A surface crowded with arginine and lysine poses an awkward chemical problem. These side chains are flexible, positively charged and well solvated, so a binder has to compensate for the water it strips from them while also accommodating their long hydrocarbon stems. The site considered here, made mostly of loops, lies on the SH3 domain of human PML-RARA-regulated adapter molecule 1, and the binder is an antibody Fv.

Target sequence: KAEREFRKKFKFEGEIVVHTKMMIDPNAKTRRGGGKHLGIRRGEILEVIEFTSNEEMLCRDPKGKYGYVPRTALLPLET

Starting design: VH: EVQLVQSGAEVKKPGASVKVSCKASGYTFTSYGMHWVRQAPGQGLEWIGGIFIIVRKAKYRQKFQGRVTMTADTSTSTVYMELSSLRSEDTAVYYCARLEMVDRDDDDDDDAPVWGQGTLVTVSS VL: DVQVTQSPSSLSASVGDRVTITCRSSQSVQDDYGVNFLSWYLHKPGKAPQLLIYEASNRASGVPDRFSGSGSGTDFTLTISSLQPEDFATYYCMQDFDLPITFGQGTKVEIK

A model of the two together, with the target as the first chain:
Amino acid sequence: KAEREFRKKFKFEGEIVVHTKMMIDPNAKTRRGGGKHLGIRRGEILEVIEFTSNEEMLCRDPKGKYGYVPRTALLPLET
Amino acid sequence: EVQLVQSGAEVKKPGASVKVSCKASGYTFTSYGMHWVRQAPGQGLEWIGGIFIIVRKAKYRQKFQGRVTMTADTSTSTVYMELSSLRSEDTAVYYCARLEMVDRDDDDDDDAPVWGQGTLVTVSS
Amino acid sequence: DVQVTQSPSSLSASVGDRVTITCRSSQSVQDDYGVNFLSWYLHKPGKAPQLLIYEASNRASGVPDRFSGSGSGTDFTLTISSLQPEDFATYYCMQDFDLPITFGQGTKVEIK
Repeated sequence: KAEREFRKKFKFEGEIVVHTKMMIDPNAKTRRGGGKHLGIRRGEILEVIEFTSNEEMLCRDPKGKYGYVPRTALLPLET
Repeated sequence: EVQLVQSGAEVKKPGASVKVSCKASGYTFTSYGMHWVRQAPGQGLEWIGGIFIIVRKAKYRQKFQGRVTMTADTSTSTVYMELSSLRSEDTAVYYCARLEMVDRDDDDDDDAPVWGQGTLVTVSS
Repeated sequence: DVQVTQSPSSLSASVGDRVTITCRSSQSVQDDYGVNFLSWYLHKPGKAPQLLIYEASNRASGVPDRFSGSGSGTDFTLTISSLQPEDFATYYCMQDFDLPITFGQGTKVEIK
């Protein structure tokens, strides 16, 4: 159900593949999610679904919610 | 039900250290940061710092930098705050809290703030 | 750092009075969607702080209608429309837009 709503809202037709995991920068400013954007919760681990643009990535949060996150708010997971 | 349960009251002498625990239940422990806030007698609420659990990275208010350490044990869902070189002005009630509220598009209440019951730390000669 | 300053530091009021507390941040706490990361808490001795208002104007679950919040950017107001006996407490505004999280110094509301 959540996947179907995601595909409709984001017009996402391909296979959903987790390419990597990334972390929301602990220094990021908080931002409420809305529309197609995920909120910025410091230190949260997200699954990267699509490397969308130079500015944003399509991610999935731990609750299965999909949305865009600014690349500037994301850090690679350390070892 | 989301709960934060803290360790019991402590009495310490100046120069000692105290380590307060905060056990979380009812939510995905690693998905949220955990913050520590204190209130000294006659004073307001003061943020000490926070720890971002899965990456084990902490941020501290500058005045506590160098004498506070926050750690987490994911196997027990417990956060610890250790404050060293205690002084009488560190006498306070210390709270752990899950504070940030950012994802509210489906009206899910699991993002509401949650506070521990508080731990009194008394520093006296 | 975002400094948060409350006014007044204390006030005396009677049951039924309208109470207004203000909060000013040194920098905007508003995100690019217009959401203000400014909360109001009630705190009584021996109890954990209780959330009253989040995002400047939204009442938390279970909070009576007499509590309301307003403002945006840097200037915020908590209003208690008709003070009740259980409302005598210390009130704090808090910003969590940017780290460090900061609280106002508190407003103690006392019975006259």

All structures and binding effects here are computed, and only experiments could confirm them. Binder residues are marked VH or VL, unmarked residues belong to the target, and numbering runs sequentially along each chain rather than by an antibody scheme. Each trial makes one mutation in the working design, the best variant so far.

## Trial 1: VH D110Y

VH D110 lies in a run of aspartates in CDR-H3 and has no steady contact with the target. With tyrosine there, the design is predicted to bind worse, and the mutation is dropped. The new side chain cannot be placed reliably, so contacts do not explain the loss. Removing a negative charge may weaken long-range attraction to the basic site.

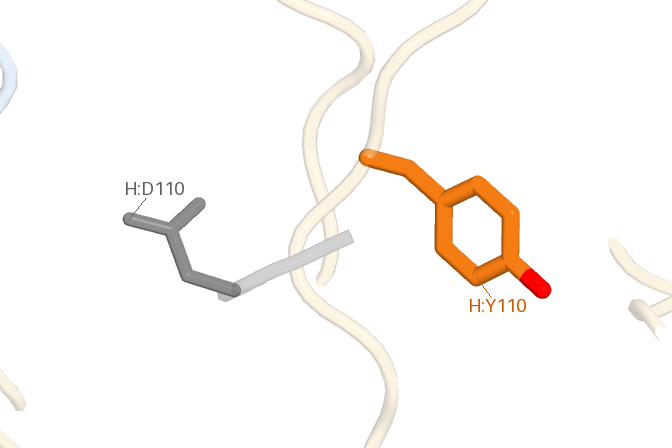
VH D110Y, with the old binder laid onto the new pose, the old side chain gray and the new one orange; target residues, blue in close-ups, are too distant to appear here. The close-ups each come from a single predicted structure, whose polar contacts are dashed; the text follows the consensus of the predictions, so the two can differ.

## Trial 2: VL F97Y

In CDR-L3, VL F97 rests against K29 and T30, while its backbone hydrogen-bonds to R42 and to the backbone of T30. Tyrosine leaves predicted binding about the same, so phenylalanine stays. All of these contacts persist, which suggests that the added hydroxyl is tolerated but contributes little.

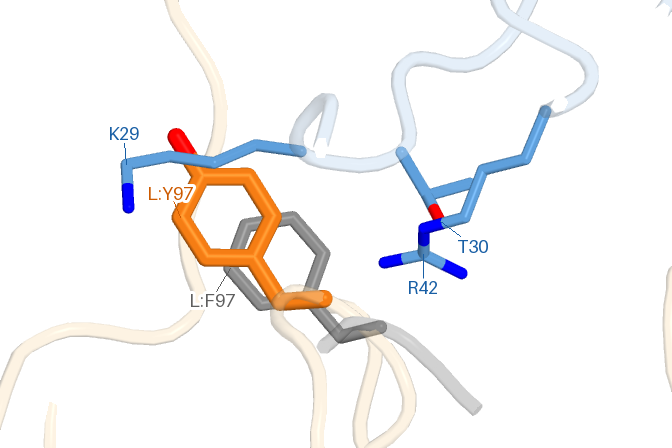
VL F97Y with target K29, T30 and R42.

## Trial 3: VL F97Q

Glutamine replaces the same ring, which lies on K29 and T30, with a flexible amide. The result is a slight predicted loss, and it is not kept. The backbone hydrogen bonds and the K29 contact survive, but packing against T30 goes, as does a nearby salt bridge from VL D32 to R31. A flexible chain may support this region less well than a ring.

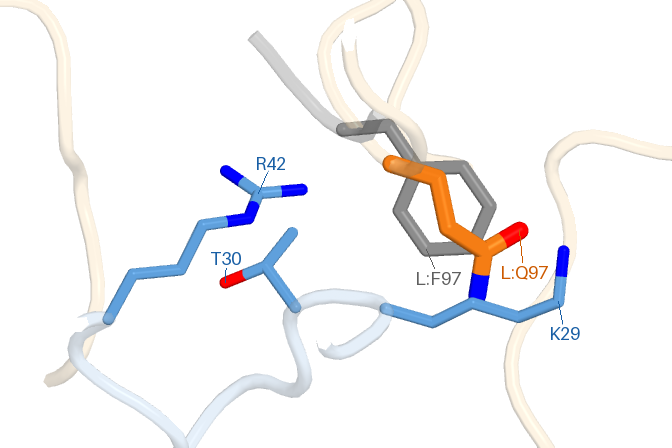
VL F97Q with target K29, T30 and R42.

## Trial 4: VL L99Y

VL L99, also in CDR-L3, lies against R42. With tyrosine in its place, the design is predicted to bind far worse, and leucine stays. The model gives no trustworthy arrangement for the mutant. One plausible reading is that the space beside R42 cannot take a longer, rigid side chain.

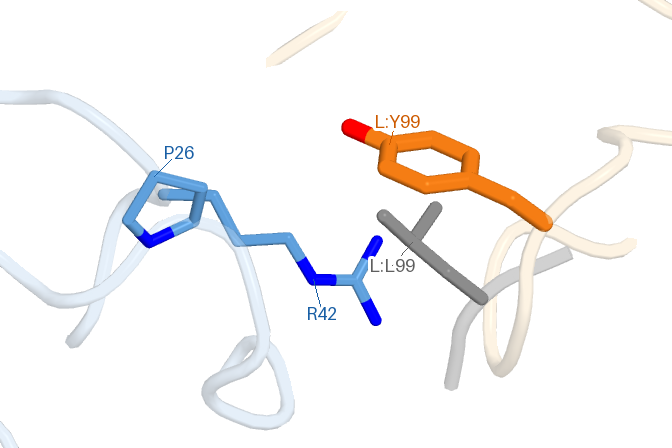
VL L99Y beside target P26 and R42.

## Trial 5: VL D96Q

VL D96 in CDR-L3 hydrogen-bonds to T30 through its backbone. Exchanging it for neutral glutamine makes essentially no predicted difference, and the working design stands. The backbone still bonds to T30 and now reaches R42 too, while VL D32 loses its salt bridge to R31. Either the charge at this position matters little in this design, or the small changes cancel.

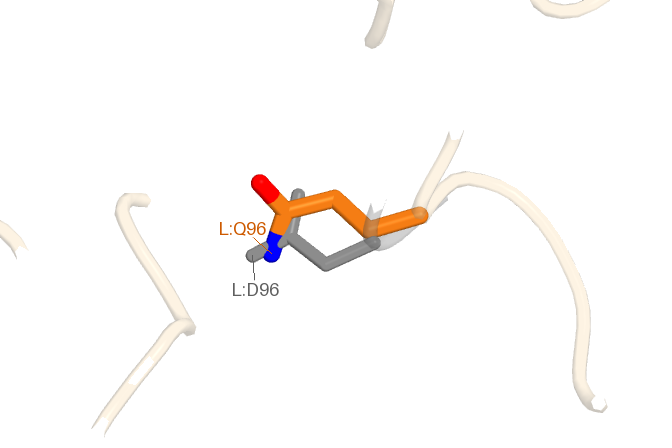
VL D96Q, with no target residue near enough to be drawn.

## Trial 6: VL D98F

VL D98 in CDR-L3 touches K29 and forms a salt bridge with it. Phenylalanine brings a predicted loss and is set aside. Its position is uncertain, but a hydrocarbon ring cannot form a salt bridge, so the missing charge pair is a likely cause.

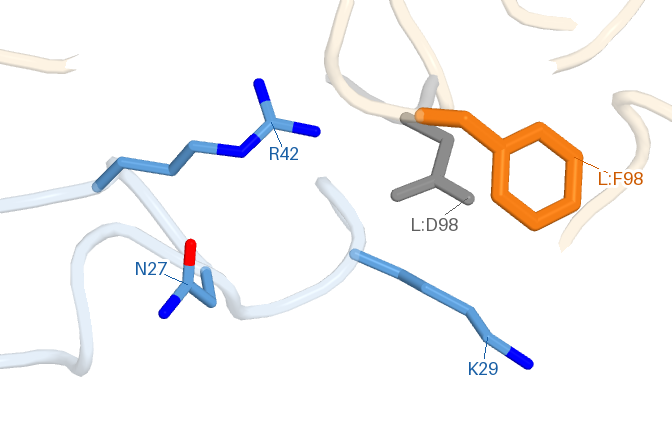
VL D98F near target N27, K29 and R42.

## Trial 7: VL F97H

Histidine puts a smaller, polar ring where VL F97 meets K29 and T30. Predicted binding holds about level, and the mutation is not adopted. VL H97 keeps the K29 contact and the backbone bonds, and it trades packing against T30 for another hydrogen bond to that residue's backbone. The exact kind of ring appears to matter little.

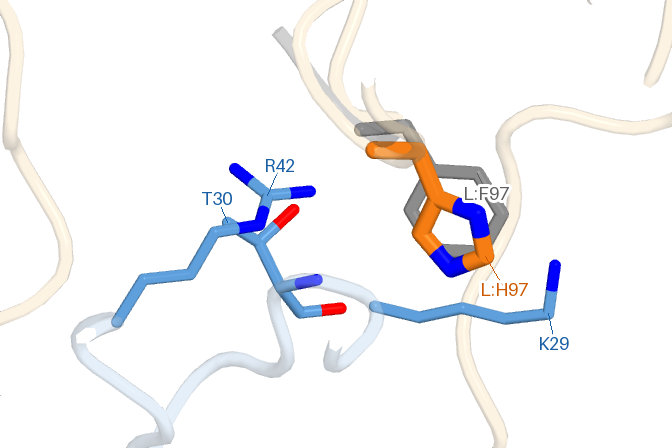
VL F97H with target K29, T30 and R42.

## Trial 8: VH V102W

VH V102 in CDR-H3 sits among T30, I40 and R41, and shares a backbone-to-backbone hydrogen bond with G33. The tryptophan variant is predicted to bind worse, so valine remains. No dependable new contacts can be assigned. The bulky indole probably exceeds the room available between these target residues.

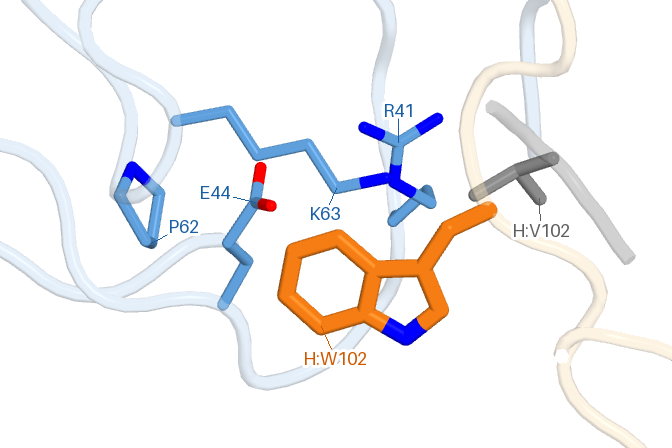
VH V102W, with the old binder laid onto the new pose, near target R41, E44, P62 and K63.

## Trial 9: VL F97S

Serine removes most of the side chain that VL F97 lays against K29 and T30. A slight predicted loss follows, and phenylalanine is retained. Both packing contacts vanish, yet the backbone bonds to T30 and R42 hold. Taken with tyrosine, histidine and glutamine, this suggests that the position works mainly through its backbone, with a ring adding a small benefit.

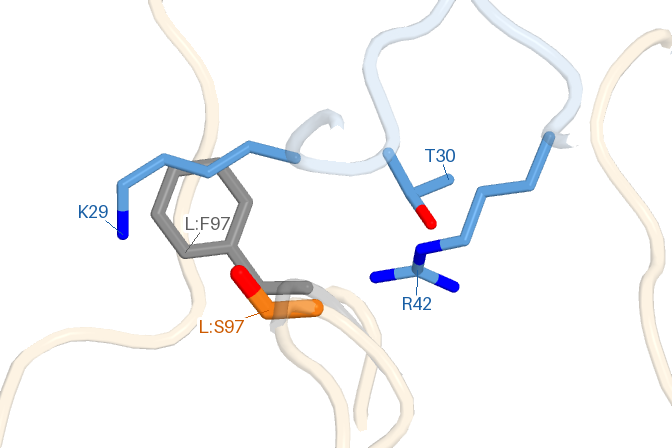
VL F97S with target K29, T30 and R42.

## Trial 10: VL D98Y

Tyrosine replaces VL D98, the salt-bridge partner of K29, with a ring bearing a hydroxyl. This design is predicted to bind worse, and aspartate stays. The mutant's geometry is unresolved. Tyrosine and phenylalanine both remove the charge and add bulk, so although the lost salt bridge is a natural explanation, crowding could contribute.

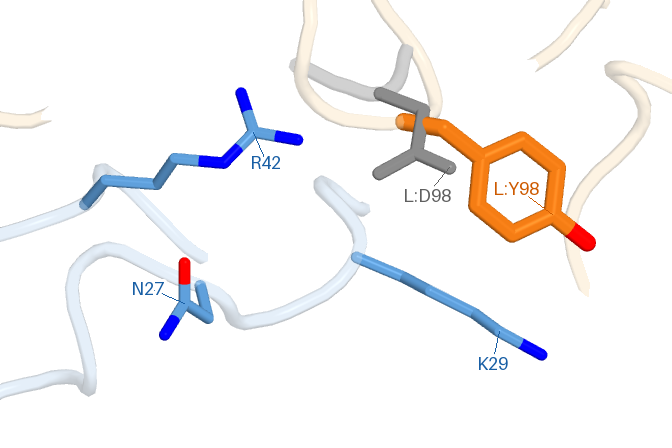
VL D98Y near target N27, K29 and R42.

## Trial 11: VH V102I

Isoleucine adds a single carbon to VH V102, where it contacts T30, I40 and R41. The outcome is a predicted loss, and valine is kept. The model does not settle on a placement for the new residue. Since both a small and a large increase in size fare poorly, the fit here is probably tight.

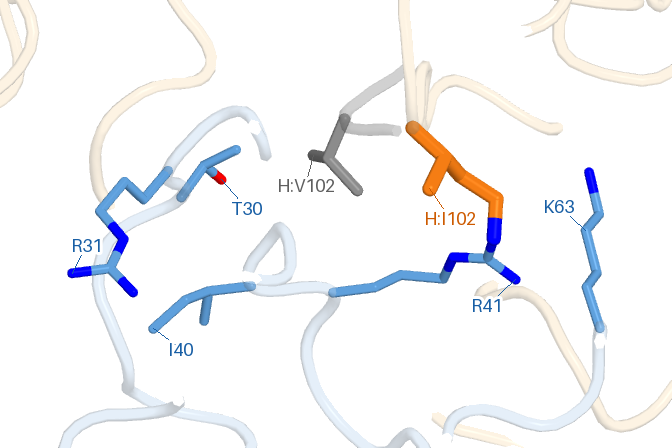
VH V102I among target T30, R31, I40, R41 and K63.

## Trial 12: VL F37I

VL F37 in CDR-L1 lies along T30, R31 and R32. With isoleucine, the variant is predicted to bind better and becomes the working design. VL I37 still touches T30 and R32 but not R31, and VL F97 stops packing against T30. The contacts alone do not explain the gain, though a smaller, branched side chain may let the loops meet with less strain.

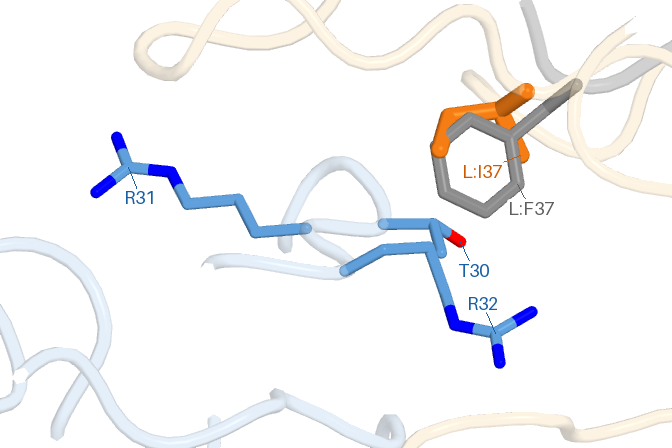
VL F37I alongside target T30, R31 and R32.

## Trial 13: VH V55I

In the working design, VH V55 of CDR-H2 touches M23 on a target strand. Lengthening it to isoleucine has no clear effect on predicted binding, so valine stays. VH I55 touches the same methionine and gains no partner. Unlike VH V102, this position seems to have room for an extra carbon.

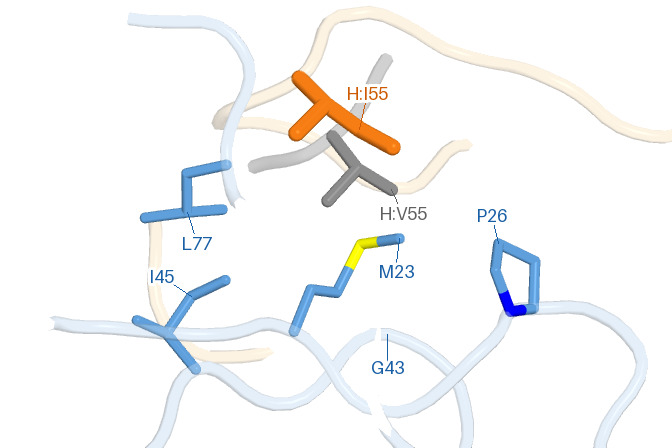
VH V55I with target M23, P26, G43, I45 and L77.

## Trial 14: VL L99Y

Tyrosine again replaces the leucine lying against R42, now in a design carrying VL I37. The predicted loss is large, and the mutation is discarded. As before, the mutant cannot be positioned with confidence. The same outcome in both backgrounds points to a local constraint that the CDR-L1 change does not relieve.

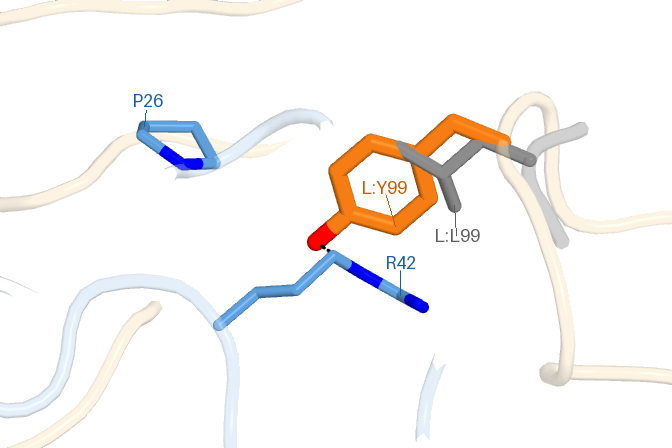
VL L99Y beside target P26 and R42.

## Trial 15: VH S31N

VH S31 in CDR-H1 only grazes E44 and P62. Asparagine gives a predicted gain and joins the working design. It remains peripheral, brushing R41 and K63 as well. Next door, VH Y32 gains a hydrogen bond to K63, and VH V55 adds contacts with G43 and I45, although VL D98 loses its packing against K29. The benefit may be indirect, arising from how the VH loops sit on the target.

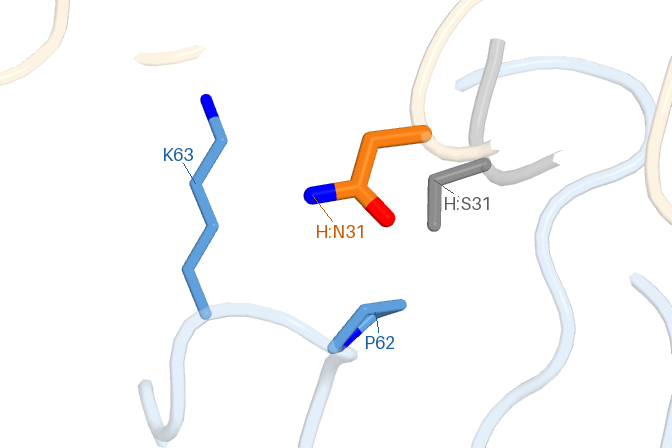
VH S31N near target P62 and K63.

## Trial 16: VL Y33D

VL Y33 in CDR-L1 currently leans on R31 and H37 and hydrogen-bonds to both. With aspartate, the design is predicted to bind better, and the mutation is carried forward. VL D33 keeps both interactions with H37 and gives up R31.

CDR-H3 contacts change too. The backbone of VH V102 bonds to R41 instead of G33, and VH D103 loses salt bridges to R41 and K63 while gaining a backbone-to-backbone bond with R32. Extra negative charge near a basic loop is a plausible reason for the gain, although the new aspartate forms no salt bridge itself.

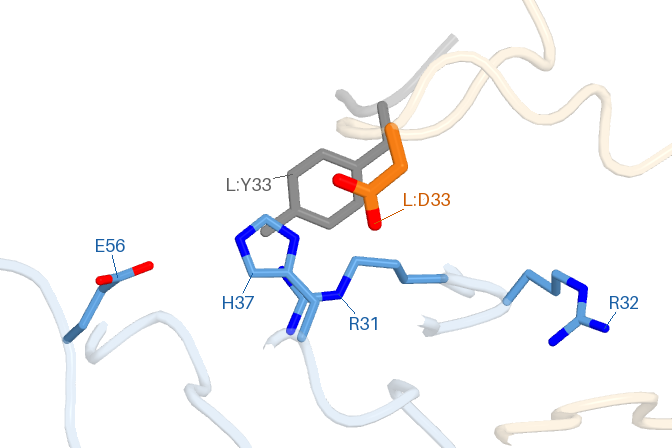
VL Y33D with target R31, R32, H37 and E56.

## Trial 17: VL F97Y

Tyrosine is tried again for VL F97, which now rests against K29 and retains its backbone bonds to T30 and R42. Predicted binding is about unchanged, and the working design keeps phenylalanine. VL Y97 makes the same contacts, so the hydroxyl again appears to offer little.

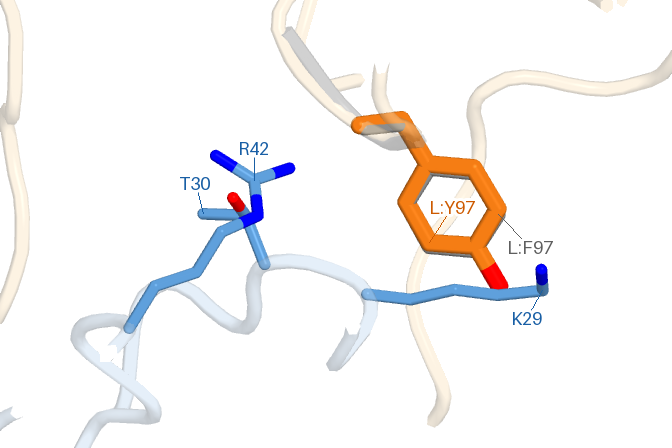
VL F97Y with target K29, T30 and R42.

## What the target wants

The best design overall combines VL F37I, VH S31N and VL Y33D, and it is predicted to bind far better than the start.

Final design: VH: EVQLVQSGAEVKKPGASVKVSCKASGYTFTNYGMHWVRQAPGQGLEWIGGIFIIVRKAKYRQKFQGRVTMTADTSTSTVYMELSSLRSEDTAVYYCARLEMVDRDDDDDDDAPVWGQGTLVTVSS VL: DVQVTQSPSSLSASVGDRVTITCRSSQSVQDDDGVNILSWYLHKPGKAPQLLIYEASNRASGVPDRFSGSGSGTDFTLTISSLQPEDFATYYCMQDFDLPITFGQGTKVEIK

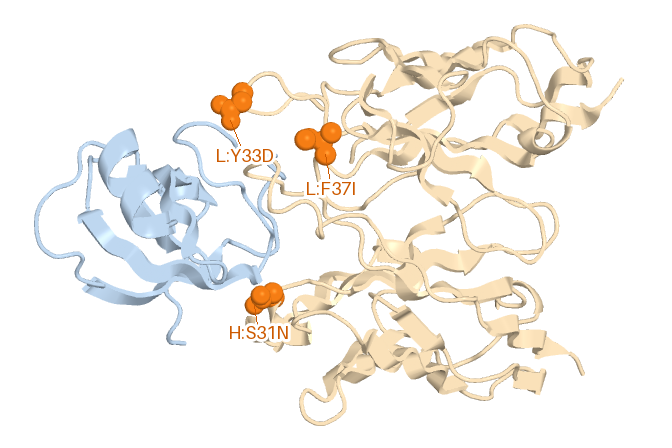
The whole final complex, with the target pale blue, the binder pale orange and the side chains that differ from the start as orange spheres.

The predictions favor acidic side chains around this basic site. In the final model, VL D98 pairs with K29, VL E55 with R32, VH D105 with K65, and VH D111 with R41 and K63. Aspartate is also preferred to tyrosine at VL 33 and VH 110, even without a salt bridge. Not every charge is clearly needed: VL D96 pairs with R42 in the final model, yet glutamine is tolerated there in the starting design.

Where the binder meets the target's loops closely, the predictions favor modest aliphatic side chains: valine at VH 102 against G39, I40 and R41, leucine at VL 99 against R42, and isoleucine at VL 37 against T30. VL 97 supplies backbone hydrogen bonds to T30 and R42, with a slight preference for a ring. CDR-H2 covers the less polar patch of M23, P26, G43 and I45, where valine and isoleucine serve about equally at VH 55. At the rim, asparagine is favored over serine at VH 31.

The changes to avoid, by these predictions, are aromatic replacements for VL D98 or VH D110, enlargement of VH V102 and, above all, tyrosine in place of VL L99.